The starting design is an antibody Fv modelled against the target, a polynucleotide kinase PNKP phosphatase domain-containing protein.

Target: MPRIFLVDIDGTVCENVRNEEGIEAMRKAKPFPESIEAVNRLYDEGHFICFFTARTDEHRDVTDEWLTKHHVKYHQLILNKPRKIGKYTEYHFIDDTPARATTYKGKFTKFVKKFKEIEDFD

Starting design: VH: EVKLEESGGGLVQPGGSMKLSCVASGIPFDFIDMSWVRQSPEKGLEWVAEIKVKLENSATHYAASVKGRFTISRDDSKSSVYLQMNNLRPEDTGIYYCTTLLQGYELKSYWGQGTSLTVSS VL: DIVLTQSPASLAVSLGQRATISCRASESVTRLTLTRLNWFQQRPGQPPKLLIYAASNLASGVPARFSGSGSGTDFSLNIHPMEEDDTAMYFCQQYRKLPWTFGGGTKLEIK

Backbone model:
């Protein structure tokens, strides 16, 4: 069953680069190969992959270049995700449309190293 | 399979109004920016308007030739994009396509079959 | 606005031969290492169909006899060998910035 995956960039498929560090730091960001392989597998399985990042419009070109260079498979890139600032460390989604929740403990990078499948909530 | 299907074209007099609709299927519409492109023998293919996804505040952009007269909008619950065209001129005559350019790993370009608009007295 | 100038406006090519269509942009459509130029085919009564994206990448389902090349402001679409089904209009398009702009088109037909 195809799903839509909203995937972060910094700290998820590459080392964390803050927007203030600039375009050159983003260009040189170290990739996380296991995370990229996991995203690419989801793409190949027929899921819709949308990167949703706090990077801003001025970072679009370097982000496009980086994703291309590291052979990351995705359908869409959406910038300007609201930042989690200070003590606000989590997003929670409450919605009146059908939704599924999957449970992950810790960071995506730790999850993919254990090769865990995405669990359906039921 | 992704499908885009336009409707609403026809014959209208100069100064009149017309609303075009486009329904999408087979694609997560809420994550797709949509555009209208028109085609005429005199001007060829001409981008008209764009509306961004809701996550980007449904921001709109217009070609200079239509700004102030045309309004693009979307209804994600109906997987639909609309083009309200007011104060129509003969130079607005053409085939109107709803289209998207999905700029991912492999660029995807989807087009409807087009709907014809004729502005003539 | 980025102006795209196509040449020739019309081209007749014998079956099995090479067709070459040029597109020149009024300013670069490349930023960093990515070139934002597409080629479309349009058969009579049909919408445009993507052939080539990013100047040289073959779109899914497009035969290998289509190829694209070029950089900066000068681009070419090549069709070799020419087949009967290739009779159509061909357009280049830039997507580096809005407004998207298209070339004036090239009518390609069998000689």
């Amino acid at each position: 069953m195809p799903r839509i995956f909203l995937v972060d960039i910094d700290g998820t498929v590459c080392e964390n680069v803050r927007n203030e560090e600039g375009i050159e730091a983003m260009r040189k960001a170290k990739p996380f190969p296991e995370s990229i392989e996991a995203v690419n597998r989801l793409y190949d399985e027929g899921h819709f992959i949308c990167f949703f990042t706090a990077r801003t419009d001025e970072h679009r070109d370097v982000t496009d270049e980086w994703l291309t260079k590291h052979h990351v498979k995705y359908h869409q890139l959406i910038l300007n995700k609201p930042r989690k600032i200070g003590k606000y460390t989590e997003y929670h989604f409450i919605d009146d449309t059908p939704a599924r929740a999957t449970t992950y403990k810790g960071k995506f990078t730790k999850f993919v190293k254990k090769f865990k499948e995405i669990e359906d909530f039921d | 399979e992704v499908k885009l299907e336009e409707s609403g074209g026809g014959l209208v007099q100069p100064g009149g109004s017309m609303k075009l609709s486009c329904v999408a299927s087979g694609i997560p519409f809420d994550f797709i920016d949509m555009s209208w492109v028109r085609q005429s023998p005199e001007k060829g293919l001409e981008w008209v308007a764009e509306i961004k996804v809701k996550l980007e505040n449904s921001a709109t952009h217009y070609a200079a030739s239509v700004k102030g007269r045309f309004t693009i909008s979307r209804d994600d619950s109906k997987s639909s994009v609309y083009l309200q065209m007011n104060n129509l001129r003969p130079e607005d005559t053409g085939i109107y396509y709803c289209t998207t350019l999905l700029q991912g790993y492999e660029l995807k370009s989807y087009w409807g079959q087009g709907t014809s608009l004729t502005v003539s007295s | 606005d980025i102006v795209l100038t196509q040449s020739p406006a019309s081209l007749a090519v014998s079956l099995g031969q090479r067709a070459t269509i040029s597109c020149r942009a009024s300013e670069s459509v490349t930023r960093l290492t990515l070139t934002r130029l597409n080629w479309f085919q349009q058969r009579p009564g049909q919408p445009p169909k993507l052939l080539i994206y990013a100047a040289s990448n073959l779109a899914s389902g497009v035969p290998a006899r289509f190829s694209g090349s070029g950089s900066g402001t000068d681009f070419s679409l090549n069709i070799h060998p020419m087949e009967e089904d290739d009779t159509a209009m061909y357009f280049c398009q830039q997507y580096r910035k809005l407004p998207w702009t298209f070339g004036g088109g090239t009518k390609l037909e069998i000689k």

None of these binders has been made or tested; structures and outcomes alike are computed. Heavy- and light-chain residues carry the prefixes H: and L:, numbered sequentially along each chain, and unprefixed residues are the target's.

CDR-H1 and CDR-H2 cover hydrophobic strand residues, including Ile4, Leu6, Phe48 and Ile78. CDR-H3 runs beside the loop from Val72 to His75, while CDR-L1 faces a helix bearing the acidic Asp61, Asp64 and Glu65. Each mutant is built on and compared with the working design, the best so far.

## Mutant 1

Would H:V53T/H:G104Y/H:Y105R/L:L32P strengthen the grip? H:Val53 grazes Ile78, and H:Gly104 grazes Tyr74 and His75. H:Tyr105 packs against Tyr43, Val72, Lys73 and Tyr74, pairing backbones with Tyr74. L:Leu32 rests on Asp61, Val62 and Glu65.

Prediction: No, it weakens the modelled grip greatly. No reliable pose emerges. Tyrosine may crowd the glycine's space and proline may distort CDR-L1, but the four effects cannot be separated.

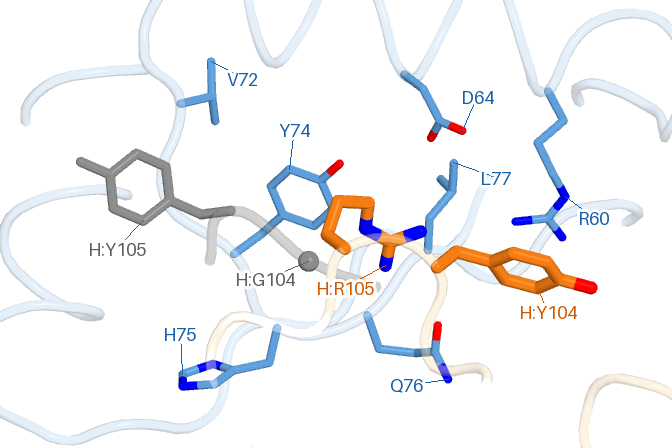
H:Y105R/H:G104Y is overlaid on the earlier pose near Tyr74, His75 and Gln76, with old side chains gray, new ones orange and target residues blue. Each close-up shows one of several predicted models, with close polar atoms joined by dashes; only those that persist from model to model count as bonds in the text.

## Mutant 2

Where does H:L102P/L:L32D stand against the working design? H:Leu102 packs against His75 and Gln76, and L:Leu32 against Asp61, Val62 and Glu65.

Prediction: Behind it in computed binding. H:Pro102 makes no lasting contact, and H:Leu107 takes over Tyr43 and Lys73 from H:Tyr105. L:Asp32 forms a salt bridge with Arg27 but sits near the negative Glu65. Lost packing and repulsion may outweigh the bridge.

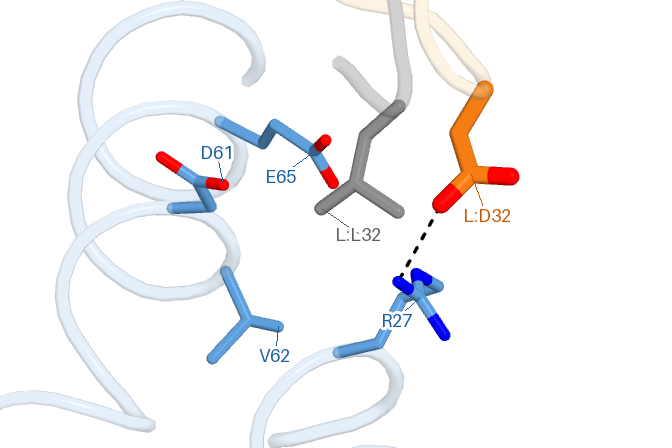
L:L32D is shown with Arg27, Asp61, Val62 and Glu65.

## Mutant 3

How does H:G104F/H:Y105D change affinity? H:Gly104 skims Tyr74 and His75, while H:Tyr105 lies along Tyr43 and Val72 through Tyr74.

Prediction: It probably lowers affinity sharply. The model cannot place the binder with confidence. As in mutant 1, a ring replaces the glycine and a charge replaces the tyrosine; either could upset the backbone pairing.

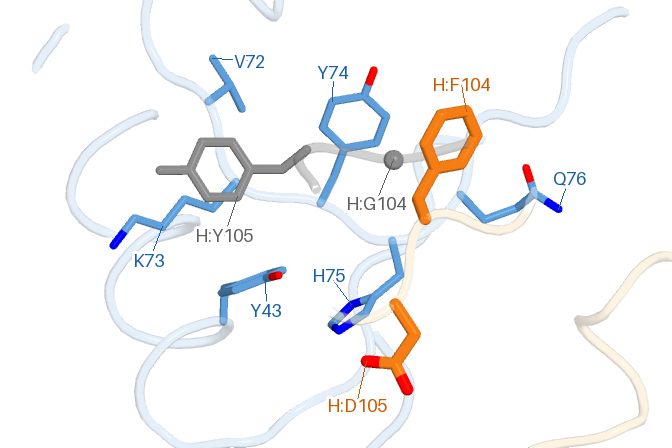
H:Y105D/H:G104F is overlaid on the earlier pose beside Tyr43, Lys73, Tyr74 and His75.

## Mutant 4

Keep, cut or indifferent on H:Q103L/L:L32M? H:Gln103 only brushes Tyr74 and His75; L:Leu32 covers Asp61, Val62 and Glu65.

Prediction: Indifferent; computed binding is flat, and the working design stays. Both new residues repeat the old contacts. Methionine, similarly sized and nonpolar, seems to do leucine's job.

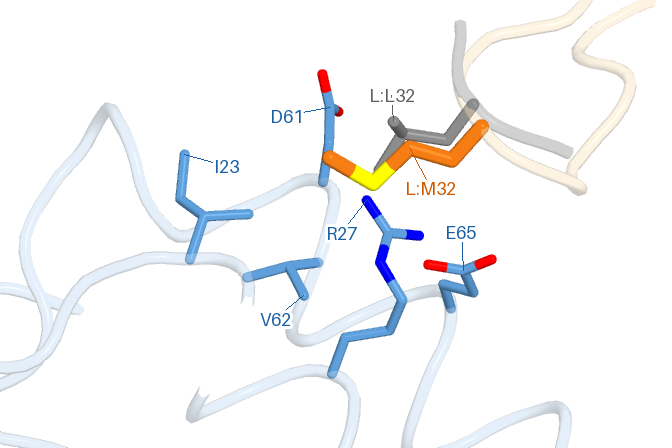
L:L32M is shown with Asp61, Val62 and Glu65.

## Mutant 5

Would H:Q103R/L:L32F tighten the hold? Again, H:Gln103 brushes Tyr74 and His75, and L:Leu32 meets Asp61, Val62 and Glu65.

Prediction: Yes, it strengthens predicted binding, and both substitutions carry forward. L:Phe32 keeps those contacts and reaches Ile23 and Arg27. H:Glu56 trades its Arg60 salt bridge for a hydrogen bond to Asn80. The ring's wider coverage may help, though H:Arg103 could contribute despite lying near the positive Arg60.

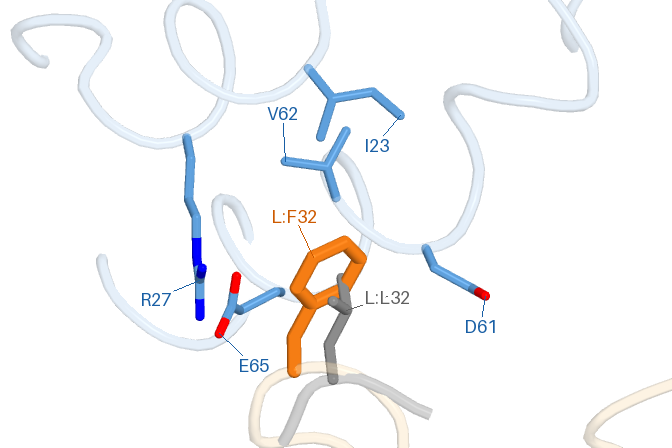
L:L32F is shown with Ile23, Arg27, Asp61, Val62 and Glu65.

## Mutant 6

How does H:I32V/H:Y105N rank against the working design? H:Ile32 lightly touches Phe48 and Gln76. H:Tyr105 packs on Tyr43, Lys73 and Tyr74, with its backbone bonded to Tyr74.

Prediction: Ahead in modelled binding, so it becomes the working design. H:Asn105 gives up Tyr43 but adds a second hydrogen bond to the Tyr74 backbone. H:Val32 just grazes Gln76, and H:Leu55 gains Leu6. A small amide plausibly suits this exposed backbone, though the substitutions share the credit.

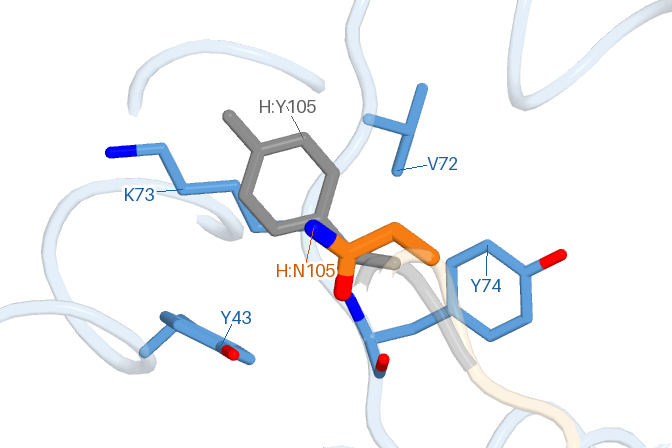
H:Y105N is shown with Tyr43, Val72, Lys73 and Tyr74.

## Mutant 7

What does H:G104M/L:F32I do to affinity? H:Gly104 now pairs backbones with His75, and L:Phe32 spans Ile23, Arg27, Asp61, Val62 and Glu65.

Prediction: It probably lowers affinity a great deal. H:Met104 packs on Asp64 and loses the His75 bond, L:Ile32 misses Ile23 and Arg27, and H:Leu55 leaves Leu6 and Phe52. Together with mutants 1 and 3, this suggests little room for bulk at H:104.

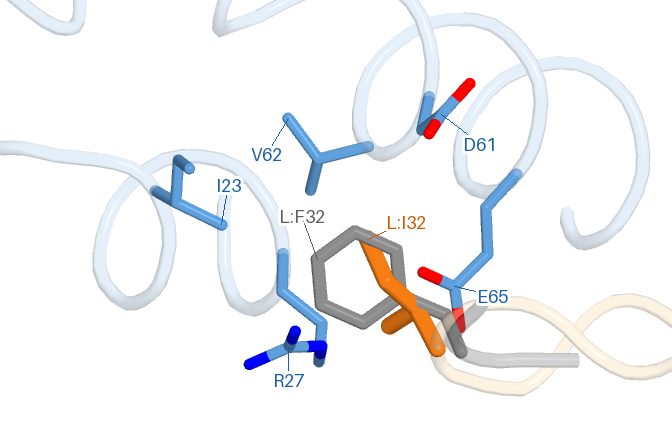
L:F32I is shown with Ile23, Arg27, Asp61, Val62 and Glu65.

## Mutant 8

What is the call on H:N105Y/L:T33S? H:Asn105 touches Lys73 and bonds twice to the Tyr74 backbone. L:Thr33 hydrogen-bonds to Glu65 through both side chain and backbone.

Prediction: Cut; predicted binding worsens. H:Tyr105 regains Tyr43 but keeps just one Tyr74 bond, L:Ser33 keeps one to Glu65, and H:Gly104 loses its bond to His75. The restored packing apparently cannot repay those losses.

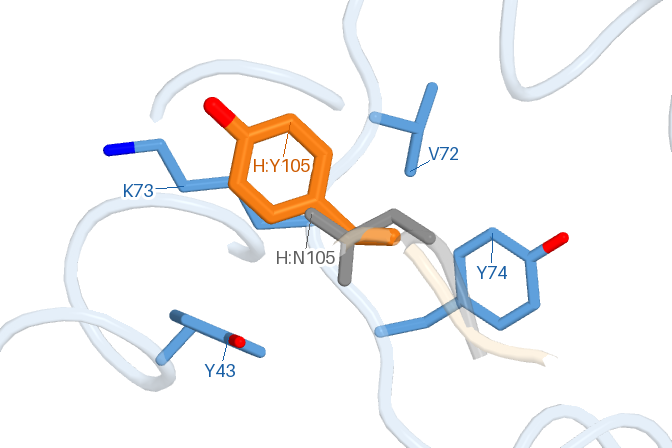
H:N105Y is shown with Tyr43, Val72, Lys73 and Tyr74.

## Mutant 9

Would H:L102A/L:L34M improve the grip? H:Leu102 sits against Phe48, His75 and Gln76, and L:Leu34 against Asp61, Asp64 and Glu65.

Prediction: No, the modelled grip is far weaker. The pose shifts, H:Ala102 holds no stable contact, and L:Met34 lies on Glu65 and Thr68. H:Leu55 slips off Leu6 and Phe52. Alanine may be too short to anchor CDR-H3.

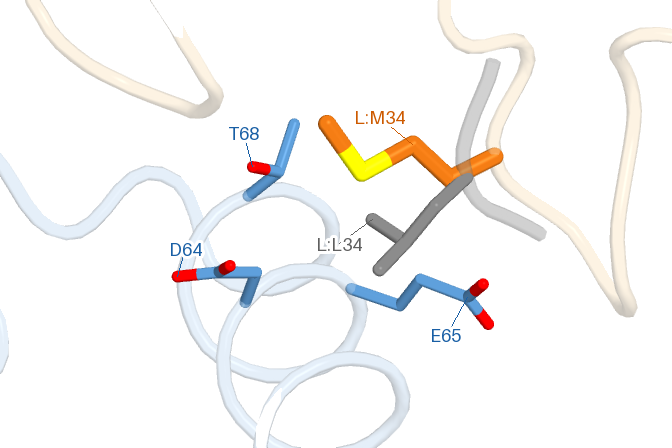
L:L34M is shown with Asp64, Glu65 and Thr68, the old binder overlaid on the new pose.

## Mutant 10

Where does H:F31V/L:V29L/L:F32L/L:L34M stand? H:Phe31 covers Ile4, Leu6 and Phe48, its backbone bonded to Gln76. L:Val29 has no regular contact, L:Phe32 stretches from Ile23 and Arg27 to the acidic helix, and L:Leu34 meets Asp61, Asp64 and Glu65.

Prediction: Ahead of the working design in computed binding, so all four carry forward. H:Val31 keeps Ile4, Phe48 and the Gln76 bond, exchanging Leu6 for Cys50 and Ile78. L:Leu29 stays clear of the target, L:Leu32 touches only Asp61 and Val62, and L:Met34 preserves the leucine's contacts. Compact valine may fit the strands better, though its effect is not isolated. The L:32 ring appears dispensable here, and methionine at L:34 is tolerated, casting suspicion on the alanine in mutant 9.

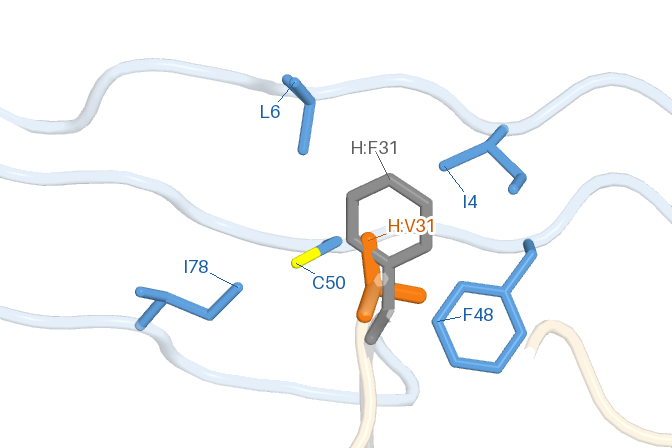
H:F31V is shown with Ile4, Leu6, Phe48, Cys50 and Ile78.

## Mutant 11

How does H:D33Q/H:L55F/L:R31Y/L:R36K affect affinity? H:Asp33 grazes Gln76, and L:Arg31 grazes Asp61. H:Leu55 packs on Leu6, Phe52 and Ile78, while L:Arg36 forms salt bridges with Asp61 and Asp64.

Prediction: It probably lowers affinity steeply. Yet H:Gln33, H:Phe55 and L:Lys36 keep their predecessors' partners, L:Tyr31 packs on Asp61, and new salt bridges appear elsewhere. The contacts do not explain the drop.

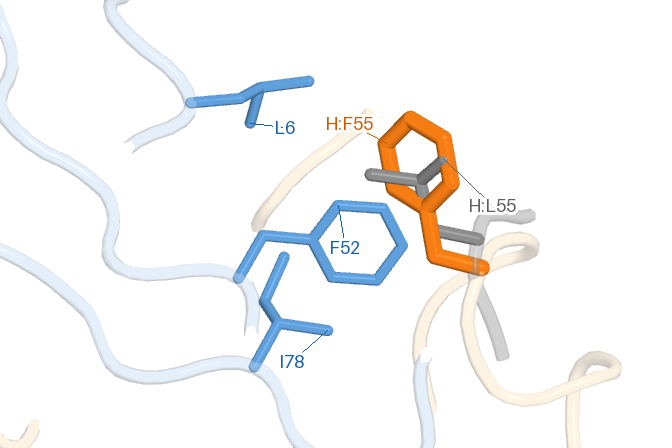
H:L55F is shown with Leu6, Phe52 and Ile78.

## Mutant 12

Keep, cut or indifferent on H:V32T/H:R103K? H:Val32 skims Gln76, and H:Arg103 now packs against Arg60 despite their shared charge.

Prediction: Cut; expected binding worsens greatly. No trustworthy pose is found. Lysine lacks arginine's flat, stackable end, and threonine adds polarity near a hydrophobic patch, but either explanation is conjecture.

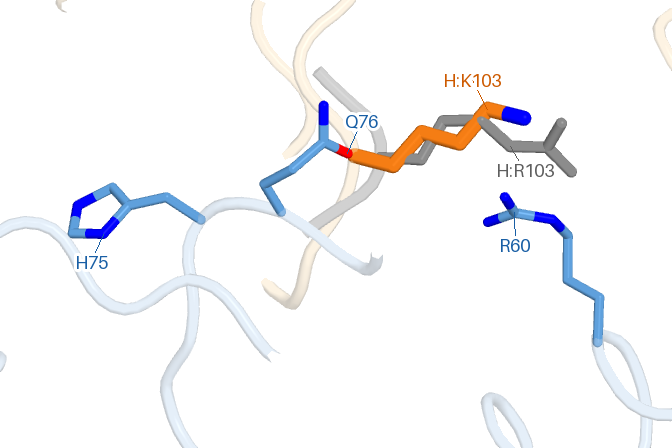
H:R103K is overlaid on the earlier pose near Arg60, His75 and Gln76.

## Mutant 13

Would H:N105Y/L:M34L strengthen the hold? H:Asn105 touches Lys73 and bonds twice to Tyr74; L:Met34 lies on Asp61, Asp64 and Glu65.

Prediction: No, it weakens predicted binding. L:Leu34 keeps the same partners, but H:Tyr105 drops one Tyr74 bond. The H:Gly104 bond to His75 and the L:Arg96 salt bridge to Asp61 also go. The CDR-H3 losses echo mutant 8, supporting a preference for asparagine.

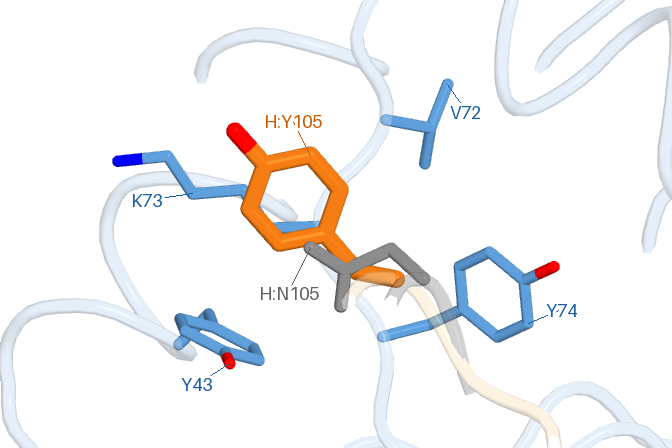
H:N105Y is shown with Tyr43, Val72, Lys73 and Tyr74.

## Mutant 14

How does H:P28K/H:L55T compare with the working design? H:Pro28 rests on Ile4 and Phe48, and H:Leu55 on Leu6, Phe52 and Ile78.

Prediction: Far behind in computed binding. The binder finds no dependable position. Both substitutions bring polar groups to the hydrophobic strands, a likely cause.

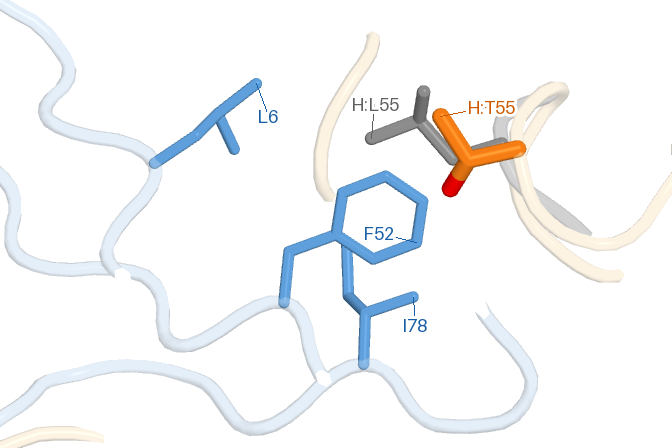
H:L55T is overlaid on the earlier pose beside Leu6, Phe52 and Ile78.

## Mutant 15

How does H:V32D/L:L32V change affinity? H:Val32 lightly touches Gln76, and L:Leu32 packs on Asp61 and Val62.

Prediction: It probably lowers affinity severely. No convincing pose results. As in mutant 12, polarity at H:32 may unsettle CDR-H1, though the shorter L:Val32 could also lose packing.

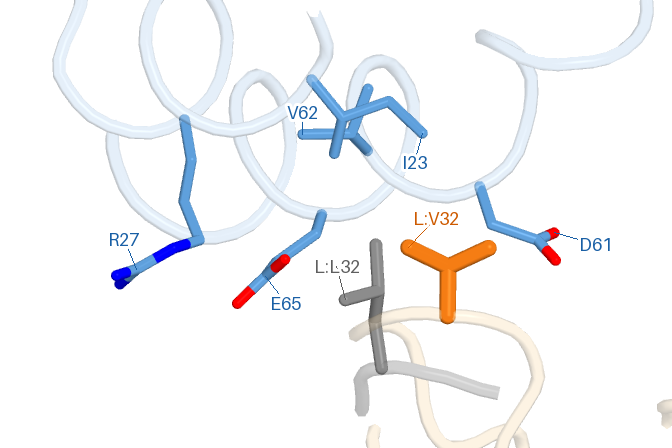
L:L32V is overlaid with Asp61, Val62 and Glu65 nearby.

## What the target wants

Mutant 10 is the best design overall, with a confidently modelled interface and far better predicted binding than the start. It carries H:F31V/H:I32V/H:Q103R/H:Y105N/L:V29L/L:L34M, with L:32 back at leucine.

Final design: VH: EVKLEESGGGLVQPGGSMKLSCVASGIPFDVVDMSWVRQSPEKGLEWVAEIKVKLENSATHYAASVKGRFTISRDDSKSSVYLQMNNLRPEDTGIYYCTTLLRGNELKSYWGQGTSLTVSS VL: DIVLTQSPASLAVSLGQRATISCRASESLTRLTMTRLNWFQQRPGQPPKLLIYAASNLASGVPARFSGSGSGTDFSLNIHPMEEDDTAMYFCQQYRKLPWTFGGGTKLEIK

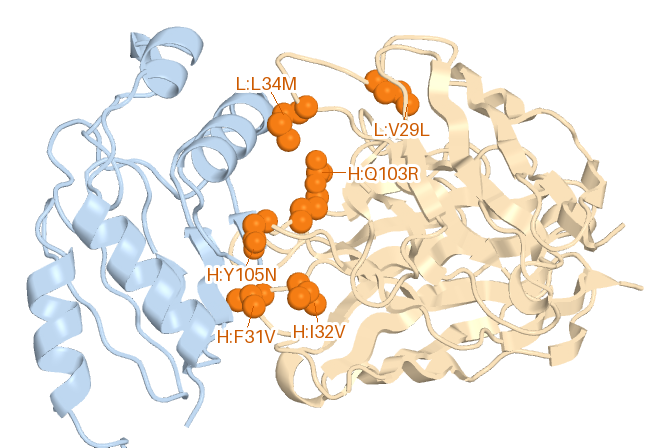
The whole final complex shows the target in pale blue, the binder in pale orange and side chains that differ from the start as orange spheres.

Because substitutions always come in groups, each preference is an inference. Over the hydrophobic strands, the predictions favor nonpolar side chains: H:Pro28, H:Val31, H:Val53, H:Leu55 and H:Leu102, with H:Val32 alongside. Along Tyr74 and His75 they favor backbone hydrogen bonds, from H:Gly104 and the small amide of H:Asn105. At the acidic helix they favor leucine or a larger nonpolar residue at L:32, methionine or leucine at L:34, a hydrogen bond from L:Thr33, and positive charge from L:Arg36 and L:Arg96, with H:Arg103 packed against nearby Arg60.

The predictions disfavor bulk at H:104, proline or alanine at H:102, polar residues at H:28, H:32 and H:55, and proline, aspartate or beta-branched residues at L:32. New salt bridges alone do not ensure better predicted binding.